Mutating a minibinder against an archaeal ArsR-type protein

The target was an HTH arsR-type domain-containing protein from Candidatus Lokiarchaeota archaeon.

Target sequence: MEESKKDKIRLIKKQFRKNTIYKFLQENMEIIANEDRFLILNLLNEKPCLLSDIEEALKKSQPSISHHLRILEKQNLIESNQKGKFKEYSISKQSFEKLLSIWNQWFHEIRLKDF

Starting binder sequence: SENLSPEEALDLLAELMEQLGEDPDDEELQEEFYETLRDLAKQSDEEYSEVVRFIYFFLFFLLMFSKDPDIREELVEQFNEFVKEIKKS

In silico complex, binder last:
């Protein structure tokens, strides 16, 4: 029976429906829960990469990779730095630390309310 | 018939998350977690779609902060509680 699980999830959403924290988390979850973007983030977490490194790893077209990088950069999850003629992409550690802090605040708040 | 039920998939994900908490760089564990999560996503109605996104978030944080064992341990504990609450209901 899944009905009680659905009720708890609905309660969590109701408690934070008007909350900018939950909306911010949902936006980031939707961006991260994409196979290509998740792989890009994982690659960049290991070390900064050129576009060509990312293309090789994903085996996807350059326009497709550039599209994903644009989305990630717009969300401030990655940064770019010009190295000579090439652009190097890296994880924004500060943004992920902030995101984890917001996640922990949200997660602990729900636990404290005994849902 | 070889597909895991949602509850079986959640149980496997919890076991894999604990193993990844100890060895986050294990590529075989990562791939198995991802495949199990993908299988759960294929079975999902809208309620499991949201659950799947939360699970992506847990994996994401574990991998992004993989060099901090205290963060890994905390995430594994949070994930175990998350799965328990989903199944308890």

All structures were computed, and every verdict on binding was a prediction drawn from them, not a measurement.

In round 1, the binder mutations p.Leu59Arg + p.Glu81Leu left predicted binding about as potent as at the start. Arg59 kept leucine's contact with target Phe38 and added a salt bridge to target Glu35, but binder Tyr34 and Arg38 lost their bonds to that same glutamate. Leu81 gave up a salt bridge to target Arg111. The new charge seemed merely to replace existing partners, and the starting design remained the incumbent, the one to beat.

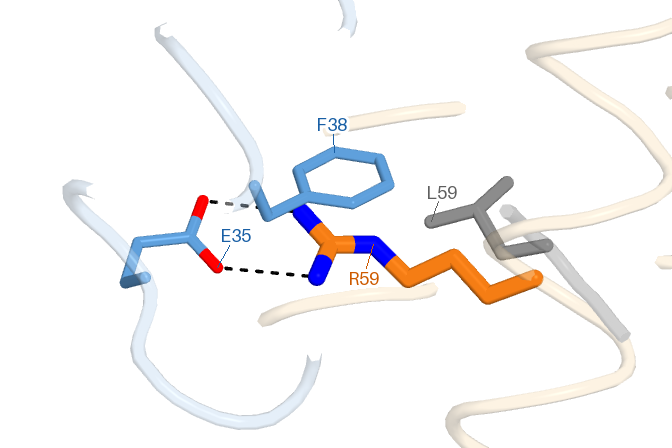
Binder mutation p.Leu59Arg beside target Glu35 and Phe38, with the old side chain gray, the new one orange and target residues blue. Throughout, dashed lines are the polar contacts of just the one model drawn; the discussion ignores those that don't recur across predictions.

In round 2, judged against the incumbent, p.Tyr34Phe + p.Phe61Trp + p.Glu74Arg conferred diminished predicted binding. Without its hydroxyl, binder position 34 could not hydrogen-bond to target Glu35. The bulkier Trp61 reached target Phe96, while binder Phe65 and Ile71 slipped off target Glu97 and Leu100, respectively. Crowding or the missing bond may have been responsible.

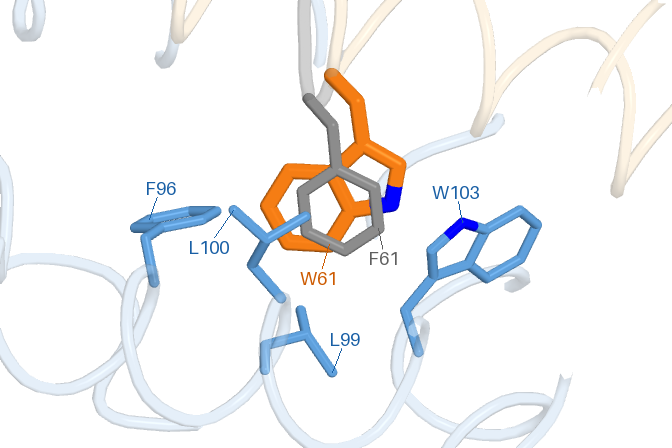
Mutation p.Phe61Trp among target Phe96, Leu99, Leu100 and Trp103.

In round 3, p.Phe61Leu was predicted to bind better than the incumbent. In the binder's third helix, leucine still rested against target Leu100 and Trp103 but no longer reached Leu99. No added contact explained the gain; perhaps a smaller hydrophobic side chain fitted more comfortably against this target helix. The variant became the incumbent.

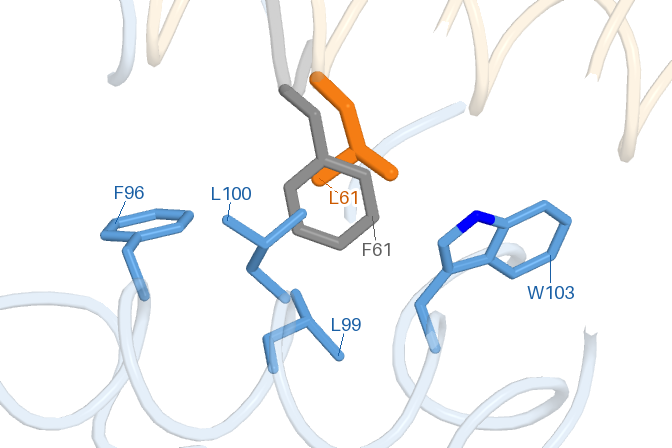
Mutation p.Phe61Leu among target Phe96, Leu99, Leu100 and Trp103.

Round 4 tried p.Phe57Leu + p.Phe60Met + p.Gln78Ile, and the prediction was strongly unfavorable. Binder Leu57 lost target Ile32, while Met60 kept the ring's partners with a more flexible chain. In the binder's fourth helix, Ile78 could not make glutamine's hydrogen bonds to target Trp103 and Asn104. Any of these changes could have contributed.

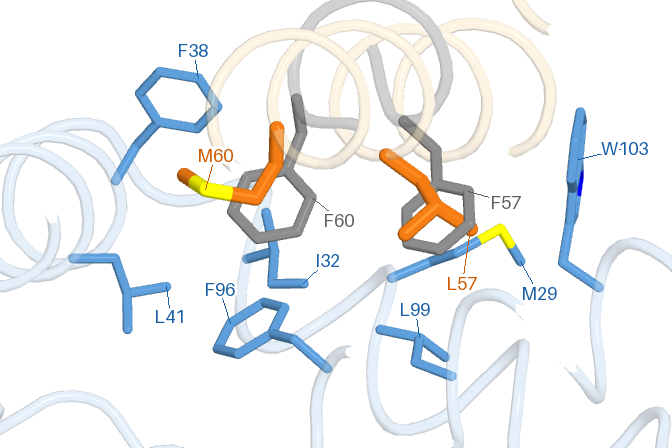
Mutations p.Phe60Met + p.Phe57Leu near target Met29, Ile32, Phe38, Leu41, Phe96 and Trp103.

In round 5, the p.Phe82Leu + p.Glu85Met variant was set against the incumbent, and its computed binding was superior. Binder position 85 exchanged a salt bridge to target Arg111 for nonpolar contact with target Phe107 and Ile110. Position 82 had no lasting target contact before or after. Covering that hydrophobic patch was a plausible cause, though an indirect effect of Leu82 could not be excluded. Both mutations were carried forward.

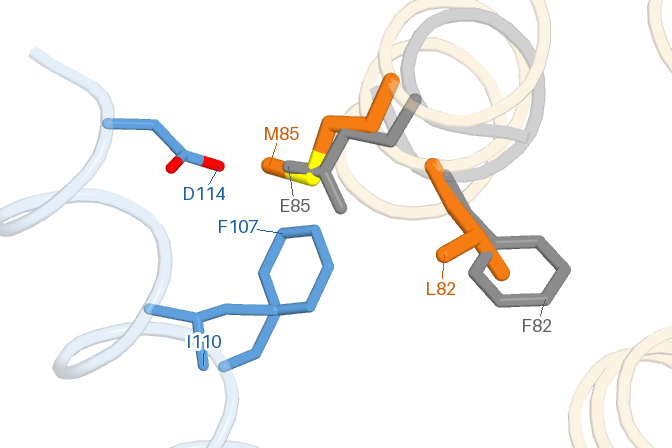
Mutations p.Glu85Met + p.Phe82Leu near target Phe107, Ile110 and Asp114, with the old binder laid onto the new pose.

In round 6, p.Glu47Gln + p.Phe57Val + p.Ile86Val rendered the binder more potent in predicted binding. Val57 touched target Met29, Ile32 and Trp103, as phenylalanine had, while binder Phe54 and Phe58 gained target Phe107. Gln47 let go of target Ile9, and position 86 stayed out of steady contact. Less bulk at 57 may have let its neighbors settle closer, although that mutation was not isolated. All three entered the incumbent.

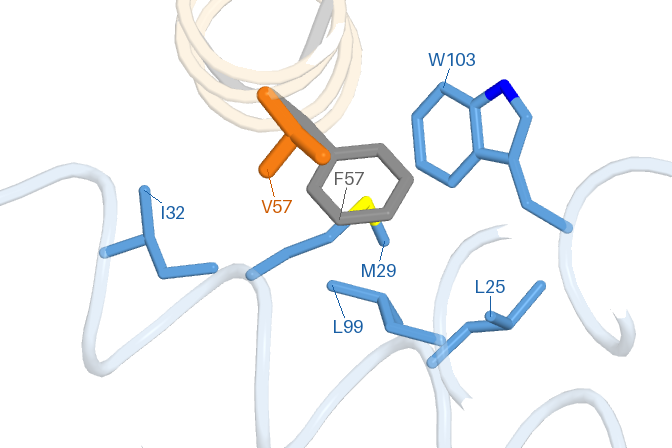
Mutation p.Phe57Val among target Leu25, Met29, Ile32, Leu99 and Trp103.

In round 7, compared with that incumbent, p.Phe58Trp conferred weaker modeled binding. The larger ring met the same target residues, Trp103 and Phe107, while binder Phe54 lost its hold on the latter. Tryptophan apparently added bulk to this aromatic cluster without finding a new partner.

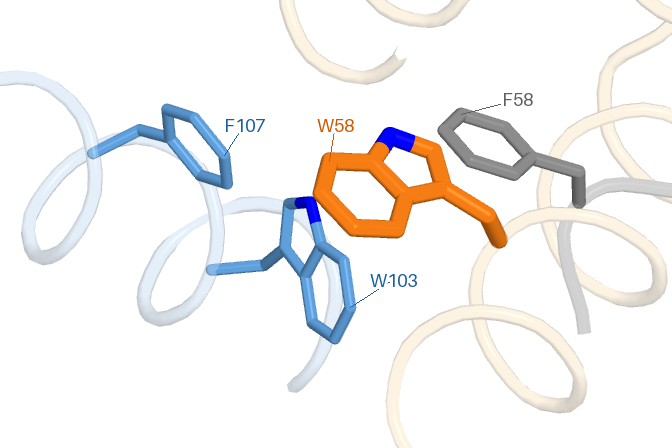
Mutation p.Phe58Trp against target Trp103 and Phe107.

In round 8, p.Phe60Leu + p.Leu61Gln was expected to bind far worse than the incumbent. Binder Leu60 picked up target Ile32 but lost the ring's contacts with target Asn42 and Asn45. Gln61 still lay against target Trp103, now placing a polar amide on a hydrophobic surface. Both the shorter reach and the cost of stripping water from that amide may have mattered.

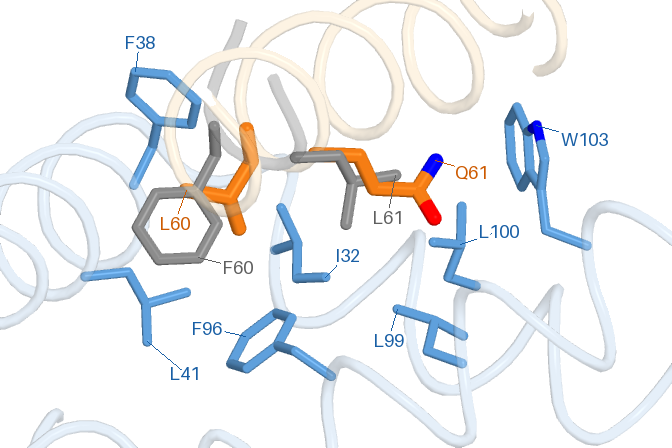
Mutations p.Phe60Leu + p.Leu61Gln near target Ile32, Phe38, Leu41, Phe96 and Trp103.

Round 9 brought p.Tyr34Trp + p.Phe54Leu + p.Phe60Leu, with an unfavorable prediction. In the binder's second helix, Trp34 touched target Phe38 as tyrosine had. Leu54 fell short of target Phe107, and Leu60 again traded target Asn42 and Asn45 for Ile32. Leucine preserved hydrophobic character but seemingly lacked the reach of the flat rings.

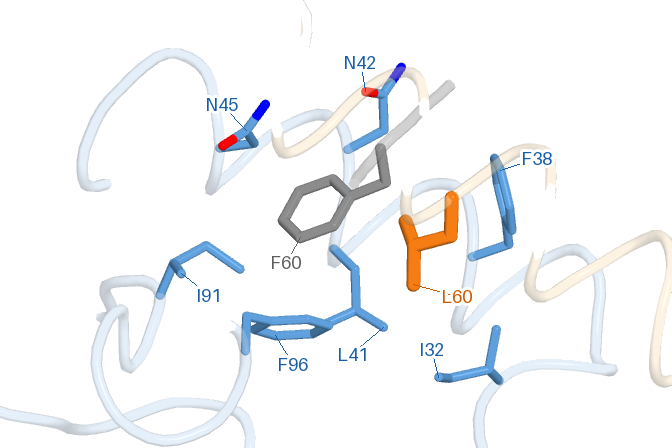
Mutation p.Phe60Leu among target Ile32, Phe38, Leu41, Asn42, Asn45 and Phe96.

In round 10, the p.Glu81Met variant was set against the incumbent, and its predicted binding was essentially indistinguishable. Methionine gave up the salt bridge to target Arg111 but still leaned on that residue and reached target Ile110. Nonpolar contact apparently offset the lost charge pair. The incumbent kept Glu81.

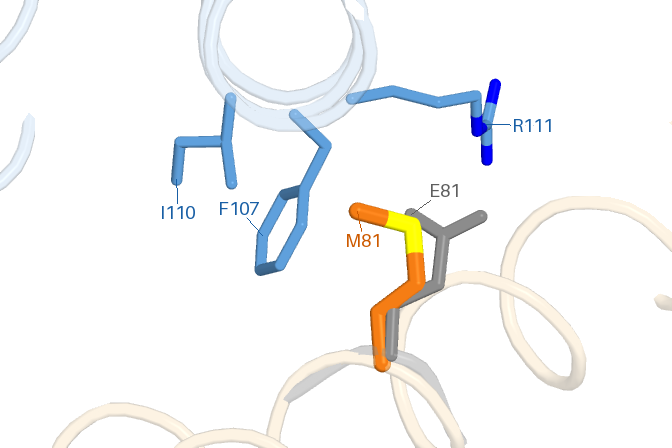
Mutation p.Glu81Met beside target Phe107, Ile110 and Arg111.

In round 11, p.Tyr34Met + p.Phe58Ile + p.Phe65Gln made predicted binding far less potent. Binder Met34 kept target Phe38, but Ile58 lost target Phe107, and Gln65 retained target Phe96 while losing Glu97 and Leu100. The binder also shifted on the target, suggesting that the rings at 58 and 65 had helped seat its third helix.

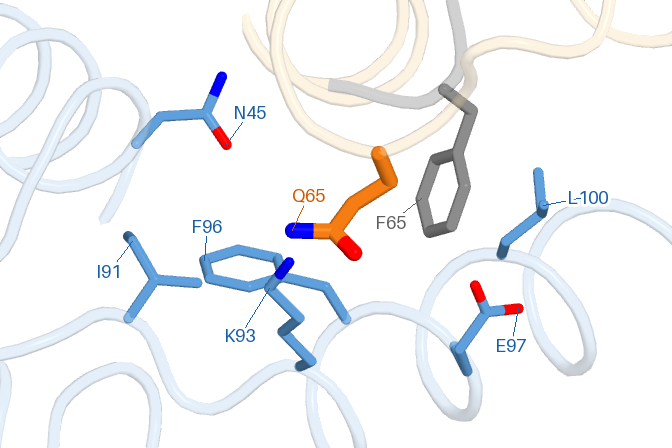
Mutation p.Phe65Gln near target Lys93, Phe96, Glu97 and Leu100.

In round 12, judged against the incumbent, p.Glu50Gln + p.Phe54Tyr + p.Tyr56Lys conferred sharply diminished computed binding. Binder Gln50 only grazed target Tyr22, which glutamate had hydrogen-bonded, and Tyr54 lost target Phe107. Lys56 bonded to the backbone of target Ala33 but abandoned target Phe38. The new hydrogen bond apparently could not repay those losses.

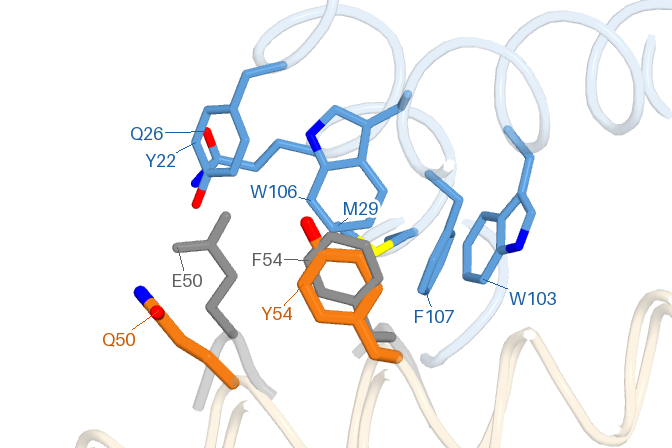
Mutations p.Phe54Tyr + p.Glu50Gln near target Tyr22, Met29, Trp103, Trp106 and Phe107.

In round 13, p.Phe54Arg + p.Phe58Asn + p.Phe60Tyr was predicted to bind much worse than the incumbent. Neither Arg54 nor Asn58 of the binder reached target Phe107, and Asn58 scarcely met target Trp103. Tyr60 kept its predecessor's partners except target Asn45. Each mutation brought polar atoms into largely hydrophobic surroundings, a likely penalty that could not be divided among them.

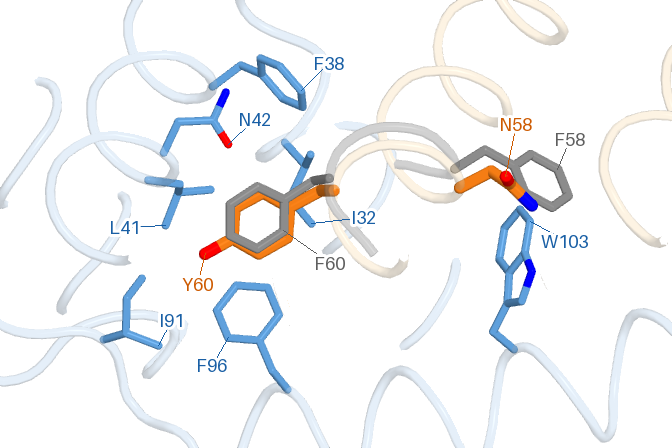
Mutations p.Phe60Tyr + p.Phe58Asn near target Phe38, Leu41, Asn42, Phe96 and Trp103.

Round 14 tested p.Glu50Asp + p.Leu59Glu + p.Phe65Leu, and the computed verdict was strongly unfavorable. No reliable arrangement of the complex emerged, so new contacts could not explain it. In the incumbent, Glu50 had bonded to target Tyr22, Leu59 had covered target Phe38, and Phe65 had lain across target Phe96, Glu97 and Leu100. Shorter or newly charged side chains might have disrupted these interactions.

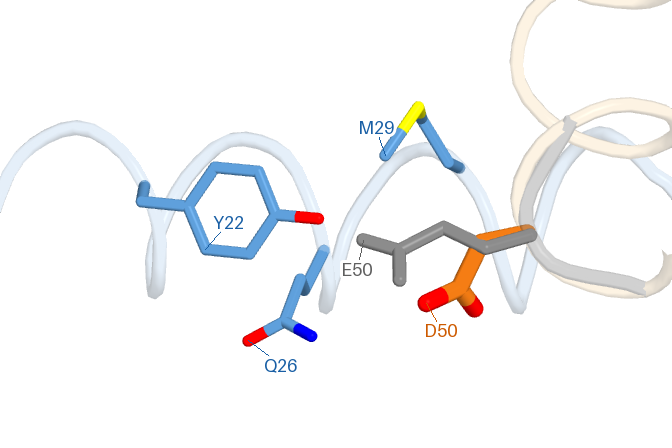
Mutation p.Glu50Asp near target Tyr22, Gln26 and Met29, with the variant laid onto the earlier design's pose.

In round 15, the p.Phe54Met + p.Tyr56Trp + p.Leu61Met variant faced the incumbent, and its modeled binding was far inferior. Binder Met54 lost target Phe107, Trp56 added target Glu35, and Met61 moved from target Trp103 to Leu99 and Leu100. Losing the ring at 54 may have hurt, but this mixture of gains and losses did not readily explain so large a drop.

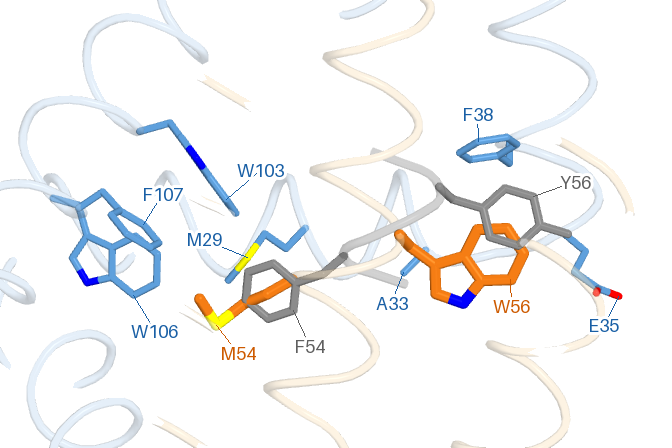
Mutations p.Phe54Met + p.Tyr56Trp near target Met29, Ala33, Glu35, Phe38, Trp103, Trp106 and Phe107.

In round 16, p.Phe58Tyr + p.Met64Phe + p.Leu75Ile left predicted binding about as potent as the incumbent's. Binder Tyr58 lost target Phe107 but hydrogen-bonded to target Trp103. Phe64 kept target Ile91, Lys93 and Phe96 while losing Asn45, and position 75 went from glancing contact to nothing steady. The changes may have balanced out, and none was kept.

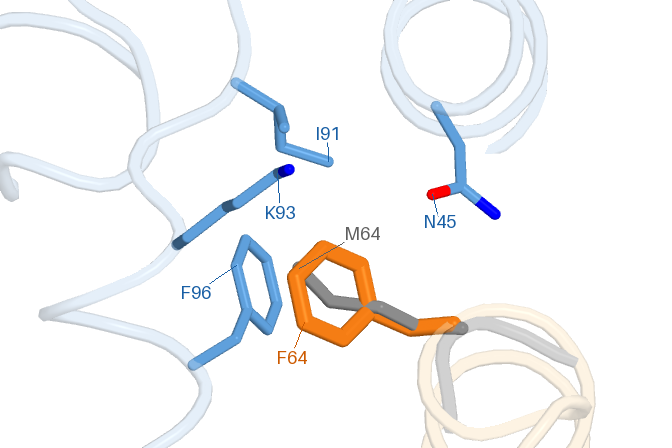
Mutation p.Met64Phe among target Asn45, Ile91, Lys93 and Phe96.

In round 17, relative to the incumbent, p.Phe58Tyr + p.Phe60Gln + p.Leu82Phe conferred reduced predicted binding. Binder Tyr58 behaved as before, and the restored Phe82 made no stable target contact. Gln60 hydrogen-bonded to target Asn42 and touched Ile32, but lost target Phe96 and Asn45. Because Tyr58 had been tolerated in round 16, suspicion fell on position 60, without clearing position 82.

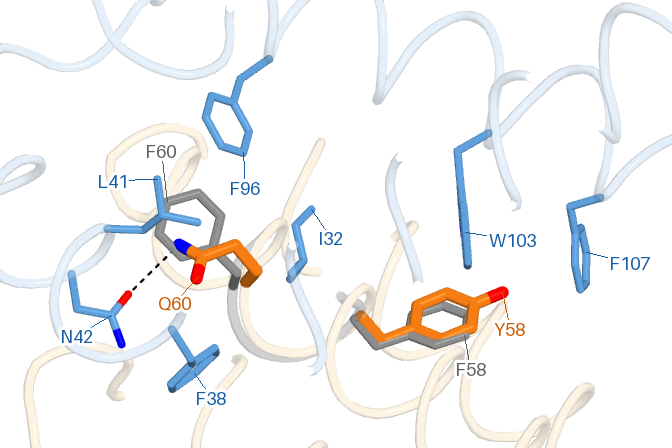
Mutations p.Phe60Gln + p.Phe58Tyr near target Phe38, Leu41, Asn42, Phe96, Trp103 and Phe107.

In round 18, p.Phe60Arg + p.Leu75Gly was expected to bind far worse than the incumbent. The binder could not be placed with confidence, leaving its contacts unknown. Arginine would have brought a charge to where binder Phe60 met target Phe38, Leu41 and Phe96. Glycine, a poor helix former, might have loosened the binder's fourth helix even though Leu75 had only brushed the target.

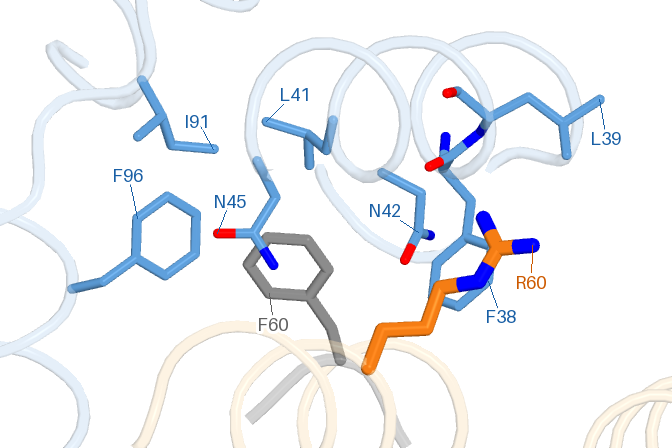
Mutation p.Phe60Arg near target Phe38, Leu41, Asn42, Asn45 and Phe96, with the variant laid onto the earlier design's pose.

The best design was therefore the incumbent from round 6, carrying p.Glu47Gln + p.Phe57Val + p.Phe61Leu + p.Phe82Leu + p.Glu85Met + p.Ile86Val. It was predicted to bind far better than the starting design, and its interface was modeled with confidence.

Final binder sequence: SENLSPEEALDLLAELMEQLGEDPDDEELQEEFYETLRDLAKQSDEQYSEVVRFIYVFLFLLLMFSKDPDIREELVEQFNELVKMVKKS

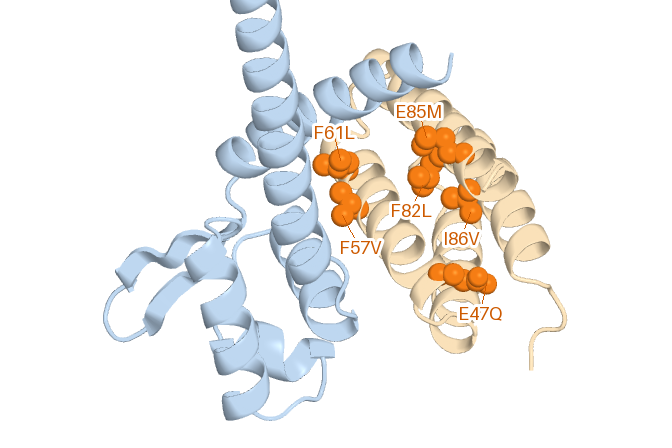
The whole final complex, with the target pale blue, the binder pale orange and side chains that differ from the start as orange spheres.

Overall, the predictions favored a hydrophobic face on the binder's third helix, with rings and smaller side chains in particular places. Phe54 and Phe58 joined the target's aromatic cluster around Trp103 and Phe107, Tyr56 and Phe60 met target Phe38, and Phe60, Met64 and Phe65 covered target Phe96. Between them, leucine was preferred to phenylalanine at binder position 61, the only gain traced to a single mutation, and valine at 57 belonged to an improved combination.

Around that face, the favored design laid Met85 on target Ile110 and kept polar links from Arg38 to target Glu35, from Glu50 to target Tyr22, and from Gln78 to target Trp103 and Asn104. Binder position 81 accepted glutamate or methionine. The predictions argued against tryptophan at 58 and, on evidence from combined mutations only, against replacing Phe54, Phe60 or Phe65, or putting charges or amides at 54, 58, 60, 61 or 65. They favored well-fitted nonpolar side chains at the center, with polar partners kept around the edge.